Side-chain changes in a minibinder against a Polaribacter sorting-domain protein

The starting design is a 63-residue minibinder with an extended N-terminal segment followed by two helices. Its target is a secretion system C-terminal sorting domain-containing protein from Polaribacter, possibly just one domain of it. None of these binders has been made or tested, so all structures and binding effects are predictions.

Target: MKTTIKKTLLVALMFGTLLGYAKETTEPTNIVESKRVKVEFNAVKKGQTITIKDENGITIYKNEIQKNGTYSKIFDLSALKNGNYTAELNKDFEILIKSFSIKNNVVTFLGNTPKVFKPVVRTEDNMLLVSKIAFNNQSLKVVLYYEDDVIFTETLNGGSVLNRVYKLSENYSGKYKVIIYTDNRIYVNDFKI

Starting binder: MKRSKKVKIESSTRLRALKEILLPYLQAALEEIKENGDPEDPREFRKAIEEVEREIKEVEKEQ

The predicted pose of the binder on its target:
């Protein structure tokens, strides 16, 4: 069996088997009793990233999308412990999340998981603009660095739209970094003024 | 304790940031979903746009 799509599936199943003819099941200790999961995302774009994480947030699979269109892969997760897992598509504006559980070789998808809106960060002249859609009362912690020194920190909360504009002194040109903590995630933006 | 003289909160530009940065960002994301033929439900982005529009209206009343 040969298809261009199957090449991608083979990469995703390198820790198991995909044999269109036999199943040469002469490798049963590795893959015959596998936990298989179909992960599908529509309208993916080249350069986006697919990750699978365990319940502690540790990445157990990561791959960059190579072609626009529908991503559909079957993963052989037989080496994984029982527990909860997520498949994530990291897009430009959002993170799409599909949650599933593995229990006694049974995979169960947990239904719709709300998307995560990424913080919007932009610089314009000497201004730093930071925004976040926070439908679940998330906070947004902002840590700003100038030349490796922390010069400002603030935590925003209390609304579904968090928005701040910081004016940076025109007397301090150089390298800046803003680190944003939200959704139990970290976002880093470097810029110069 | 981290309010250096290098950084000040600039309240007077908050409206512009909502109207010119956040709202267009969300609109662009929604358009991307529509252009890609993505069956993904656009309702969360539409809701986000509505909330930003509501926030703009509130900020305009305070100016």
């Amino acid at each position: 069996m040969k298809t261009t799509i199957k090449k991608t599936l083979l990469v995703a199943l390198m820790f198991g088997t995909l044999l269109g003819y036999a199943k040469e099941t002469t490798e049963p200790t590795n893959i015959v009793e596998s936990k298989r999961v179909k992960v599908e995302f529509n309208a993916v774009k080249k350069g986006q990233t697919i990750t699978i994480k365990d319940e502690n947030g540790i990445t157990i699979y990561k791959n960059e999308i190579q072609k626009n269109g529908t991503y559909s892969k079957i993963f052989d997760l037989s080496a994984l412990k029982n527990g909860n897992y997520t498949a994530e598509l990291n897009k430009d504006f959002e993170i799409l999340i599909k949650s599933f559980s593995i229990k006694n070789n049974v995979v169960t998808f947990l239904g719709n998981t709300p998307k995560v809106f990424k913080p919007v960060v932009r610089t314009e002249d000497n201004m730093l603009l930071v925004s976040k859609i926070a439908f679940n009362n998330q906070s947004l912690k902002v840590v700003l660095y100038y030349e490796d020194d922390v010069i400002f920190t603030e935590t925003l909360n209390g609304g579904s739209v968090l928005n701040r504009v910081y004016k940076l002194s025109e007397n301090y040109s150089g390298k800046y970094k803003v680190i944003i903590y939200t959704d139990n995630r970290i976002y880093v933006n470097d810029f110069k003024i | 304790m981290k309010r250096s003289k290098k950084v000040k909160i600039e309240s007077s530009t908050r409206l512009r940031a909502l109207k010119e940065i956040l709202l267009p960002y969300l609109q662009a994301a929604l358009e991307e979903i529509k252009e890609n033929g993505d069956p993904e439900d656009p309702r969360e982005f539409r809701k986000a746009i509505e909330e930003v529009e509501r926030e703009i209206k509130e900020v305009e009343k305070e100016q």

The binder's N-terminal segment runs alongside a target strand, with K6, K8 and E10 making backbone hydrogen bonds to target S169, K167 and V165. Helix 1 lies across target M127, L129, V120 and F93, while helix 2 covers F117, I133 and F135. Acidic binder residues around the turn between the helices meet target K45, K91 and K115. Each mutant is compared with the baseline, the best design up to that point.

1. R3K/V7G/T13I/E32Y is a far poorer predicted binder. The model cannot place it with confidence, so there are no new contacts to read. Binder V7 originally nestles among target L144, I151, F152, Y166 and L168. Glycine would vacate that hydrophobic patch and loosen the backbone, which makes it a plausible culprit among the four changes.

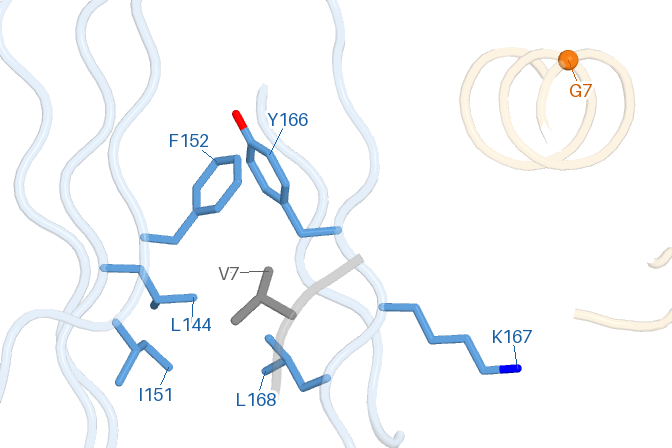
V7G overlaid on the earlier pose near target L144, I151, F152, Y166 and L168, with the old side chain gray, the new one orange and target residues blue. The close-ups each come from a single predicted structure, whose polar contacts are dashed; only those that persist from model to model count as bonds in the text.

2. With E10P/K47R, predicted affinity decreases sharply. Binder position 47 still touches target F135, but P10 gives up the contacts with target M127 and V165, including the backbone hydrogen bond. Binder K6 also loses its bond to target S169. Proline has no amide hydrogen and fits poorly in strands, so it probably disrupts the pairing.

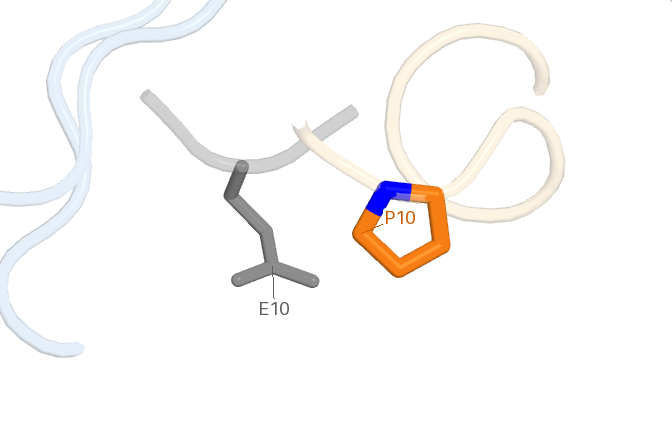
E10P, with the earlier binder overlaid on the new pose and no target residue near enough to draw.

3. S4T/E32N gives weaker predicted binding. Binder T4 makes firmer contact with target I151, while N32 trades a salt bridge to target K45 for a neutral hydrogen bond. Binder L22 and N36 also lose contact with target V120 and A43. Which loss matters is unclear.

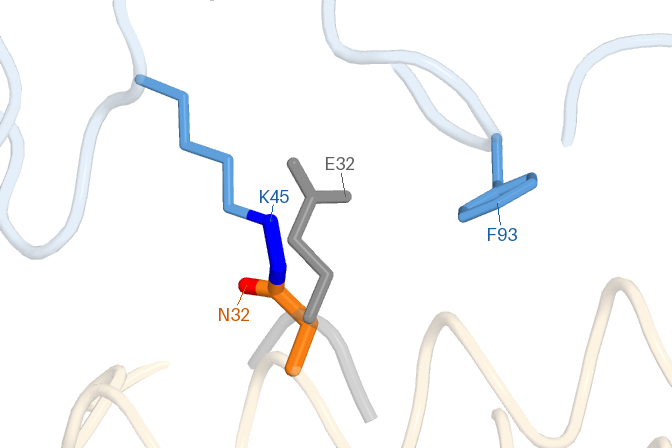
E32N beside target K45 and F93.

4. Predicted affinity increases with A17G/E44D, which becomes the baseline. Binder E44 hydrogen-bonded to the backbone of target K115. The shorter D44 forms a salt bridge with that lysine, keeps touching F117 and reaches F135. Position 17 only grazes the target either way, although nearby binder E10 switches from target V165 to a salt bridge with K167. The better charge pairing may help, but the two changes are not separated.

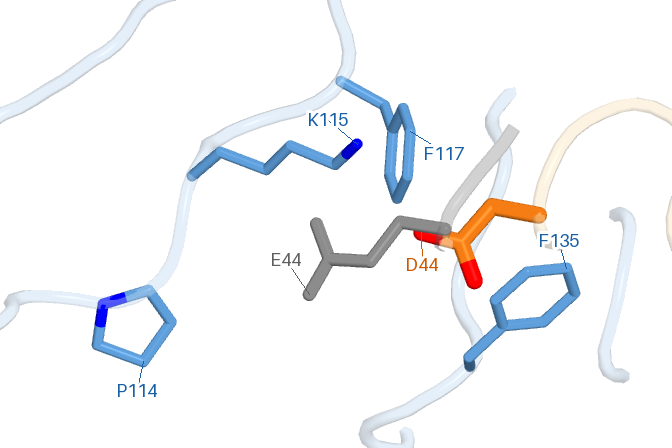
E44D among target P114, K115, F117 and F135.

5. For S4T/K6R, predicted binding is much weaker. Binder R6 keeps the backbone bond and the contacts with target Y146 and Y172, but leaves I151. T4 also drifts from I151, and binder V7 loses target L144. The segment seems to sit less snugly, though such modest shifts hardly explain so large a drop.

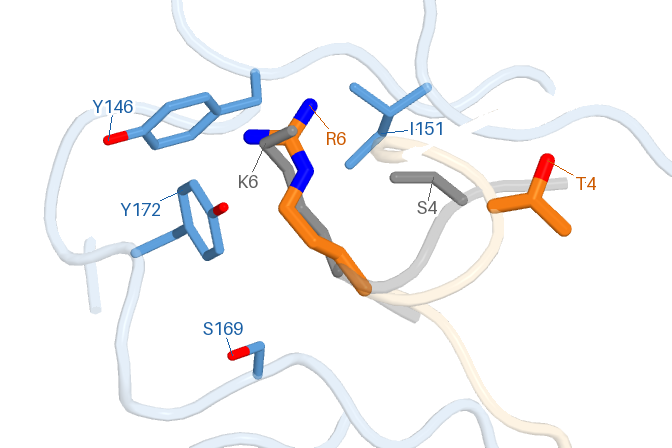
K6R and S4T near target Y146, I151, S169 and Y172.

6. K6Y/K47R is a better predicted binder, and both changes carry forward. Binder Y6 has the same partners as the lysine: target Y146, I151 and Y172, plus the backbone of S169. An aromatic ring plausibly suits this tyrosine-lined patch better than a flexible, charged chain. Binder K5 now touches Y172 too, while R47 stays against target F135 and may also contribute.

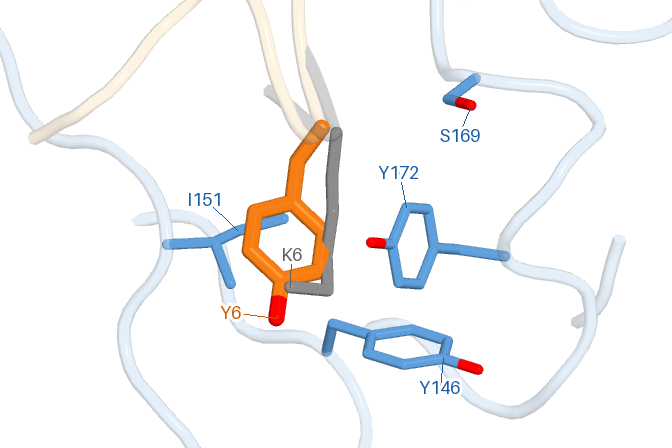
K6Y with target Y146, I151, S169 and Y172.

7. R3K/E32A leaves predicted affinity about the same, so the baseline stays. Binder position 3 has little target contact to lose. A32 still touches target F93 but drops both the salt bridge to K45 and the unfavorable proximity to D92. Those effects may cancel, and the salt bridge looks dispensable here.

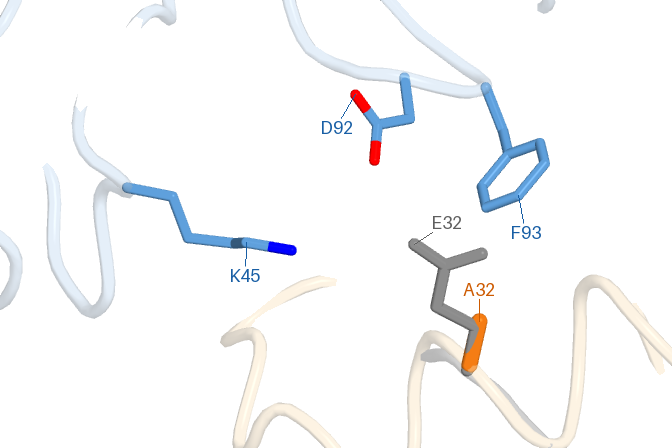
E32A next to target K45, D92 and F93.

8. Predicted binding is weaker for E10Y/D41S. Binder Y10 loses the salt bridge to target K167 and only brushes V165. S41 replaces salt bridges to target K91 and K115 with hydrogen bonds to E94 and K115, removing a like-charge pairing with E94. Helix 1 also loses contacts with target M127 and L129. Either change could be responsible.

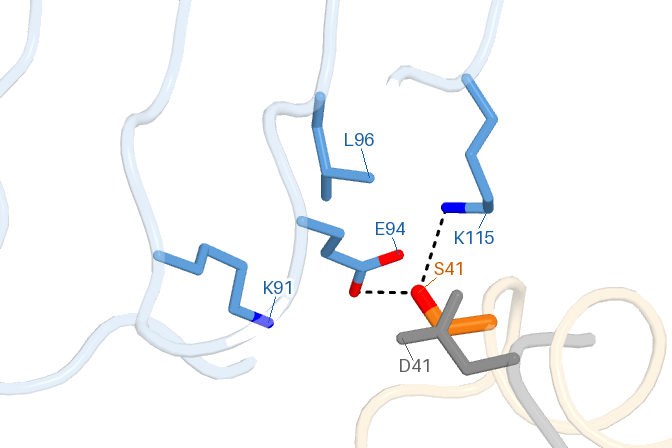
D41S among target K91, E94, L96 and K115.

9. V7A/R47K decreases predicted affinity. Binder K47 touches target F135 just as arginine did, but A7 loses the valine's contacts with target I151 and Y166. A methyl group is probably too small for this patch, in line with the glycine in mutant 1.

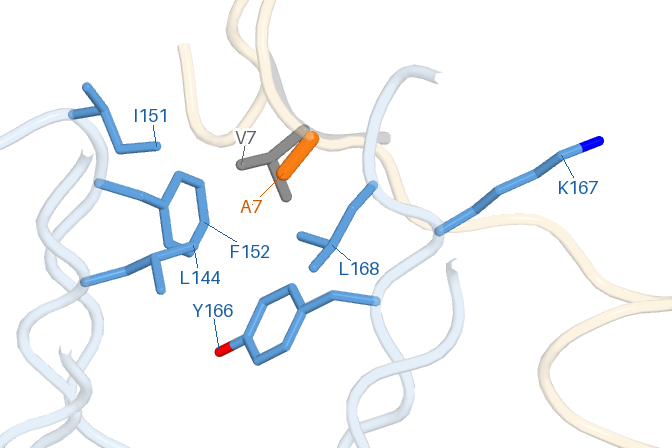
V7A facing target L144, I151, F152, Y166, K167 and L168.

10. Y6K/K8E/R16L/A29G makes a much poorer predicted binder. The backbone bonds at binder positions 6 and 8 survive, yet K6 loses the side-chain contacts with target Y146, I151 and Y172. L16 shifts from target M127 to L129, and G29 largely lets go of F93. Reduced packing, and perhaps a helix loosened by glycine, could both contribute.

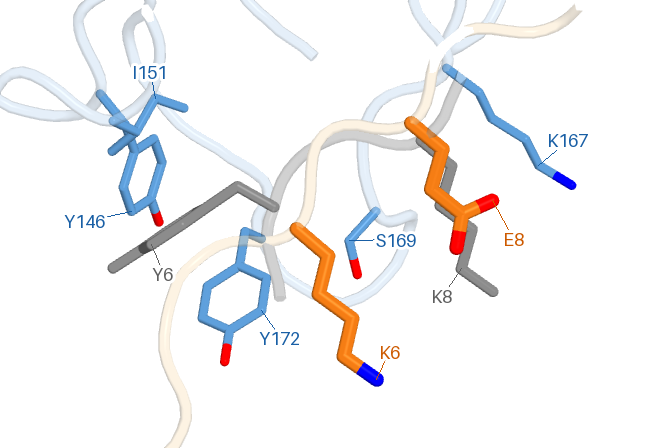
Y6K and K8E near target Y146, I151, K167, S169 and Y172.

11. With R16Y/N36D/D41S/P42A, predicted binding is stronger, and this is the new baseline. Binder R16 touched only target M127, whereas Y16 lies against M127, L129 and E124 and hydrogen-bonds to E124. Tyrosine suits such a mix of greasy and polar neighbors. D36 turns a glancing contact with target K45 into a salt bridge, and A42 makes no lasting contact. S41 bonds as it did in mutant 8, so that change is at least compatible with a gain.

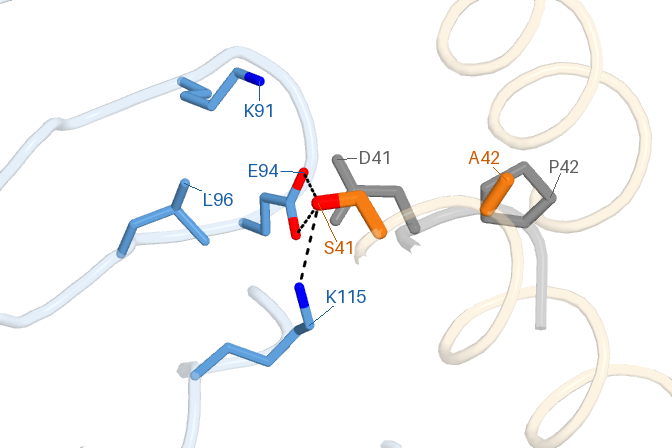
D41S and P42A near target K91, E94, L96 and K115.

12. Predicted affinity decreases for Y6L/I9V/Y16R/G17T. Binder L6 loses target Y146, and V9 loses F152. R16 makes a salt bridge to target E124 but gives up the ring's contacts with M127 and L129. T17 gains contact with target L129 and V165, apparently too little to compensate.

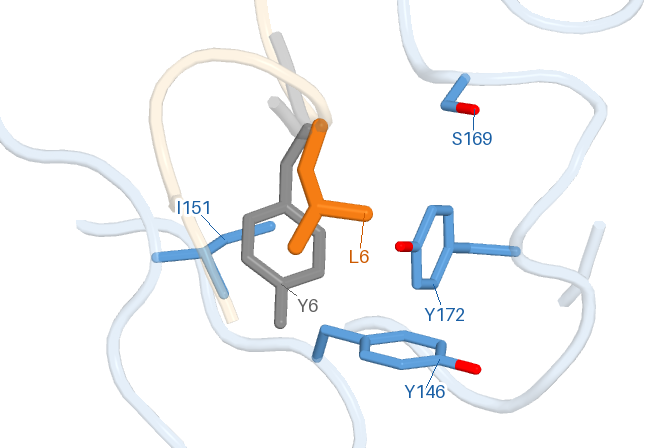
Y6L beside target Y146, I151, S169 and Y172.

13. K2H/Y25L/L26V/D36E shows far weaker predicted binding. Binder L25 keeps target V120 and adds R122 but loses F93, and V26 no longer reaches I133. H2 swaps a salt bridge to target E154 for contact with F152, while E36 adds a salt bridge to target K91. Thinner packing in the middle of helix 1 is a likely cause, though it is not isolated.

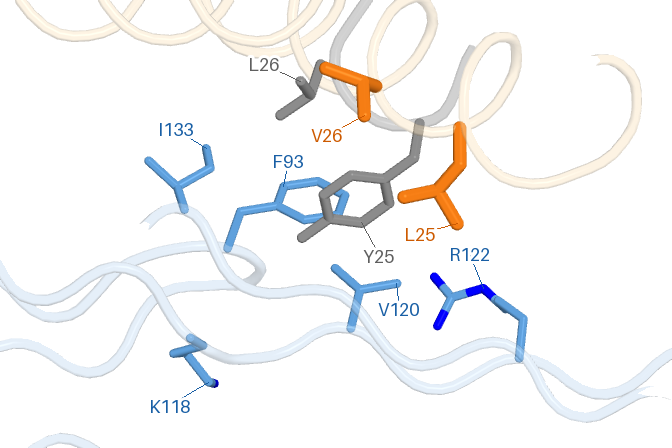
Y25L and L26V opposite target F93, K118, V120, R122 and I133.

14. I9A/Y16D is a poorer predicted binder. Neither new side chain holds a stable contact. Binder position 9 loses target F152, R164 and Y166, and position 16 loses E124, M127 and L129. Both are presumably too short, and D16 could also be repelled by E124.

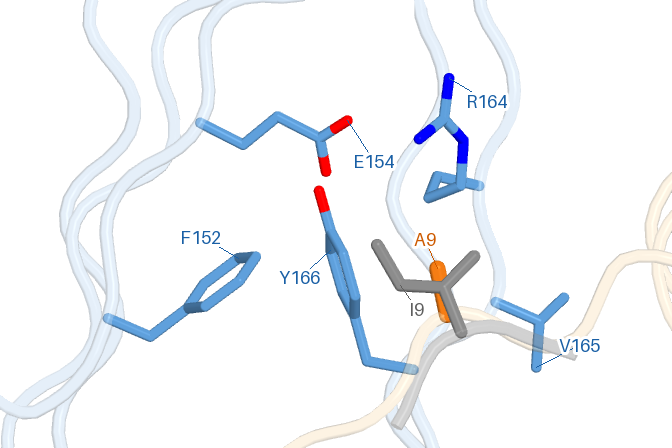
I9A near target F152, E154, R164, V165 and Y166.

15. E10R/G17K brings a large decrease in predicted affinity, despite new contacts. Binder R10 touches target M127 and V165 and restores the backbone bond to V165, which K17 also touches. However, binder T13, R14 and Y16 lose target V165, N163 and M127, respectively. The long side chains may crowd the start of helix 1, and R10 adds positive charge near target K167.

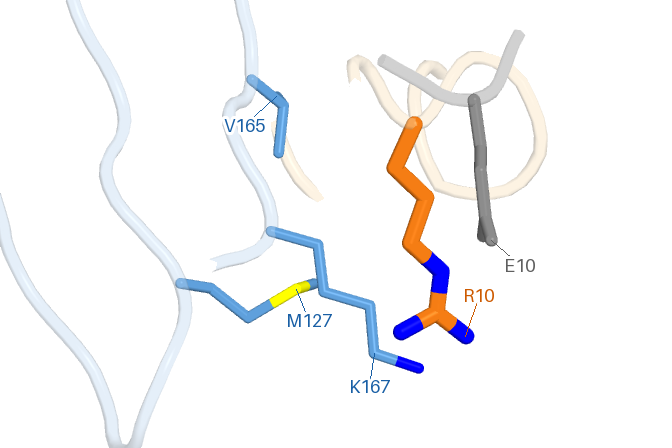
E10R beside target M127, V165 and K167.

The best design overall is mutant 11, a far better predicted binder than the start, with a confidently modelled interface. It carries K6Y/R16Y/A17G/N36D/D41S/P42A/E44D/K47R.

Final binder: MKRSKYVKIESSTRLYGLKEILLPYLQAALEEIKEDGDPESARDFRRAIEEVEREIKEVEKEQ

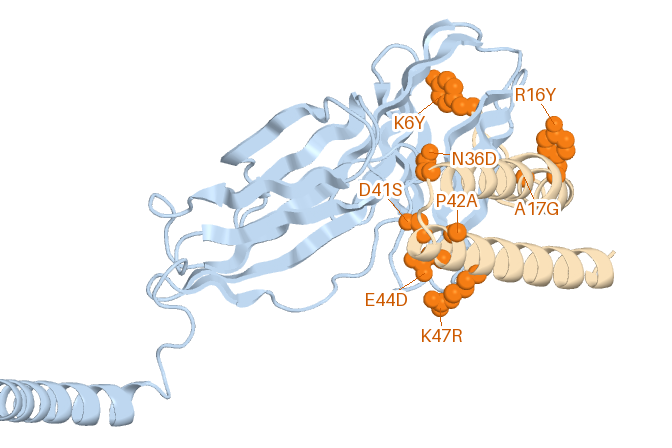
The final complex, with the target pale blue, the binder pale orange and side chains that differ from the start as orange spheres.

So what does this target want? Every mutant combines changes, so preferences at single positions are inferences. The predictions favor an extended segment paired with target K167 and S169, carrying tyrosine at binder position 6, valine at 7 and isoleucine at 9 to cover target Y146, F152, Y166 and Y172. In helix 1 they favor tyrosine at 16 against target E124, M127 and L129, a small residue at 17, and Y25 and L26 over target F93, V120 and I133. In helix 2, binder F45 and A48 remain against the hydrophobic surface around target F117. Aspartates at binder 36 and 44 suit target K45 and K115, while the charge at binder 32 appears optional. The predictions argue against proline or glycine replacements in the paired segment, smaller side chains at binder 7, 9, 16, 25 and 26, and adding basic residues at 10 and 17 together.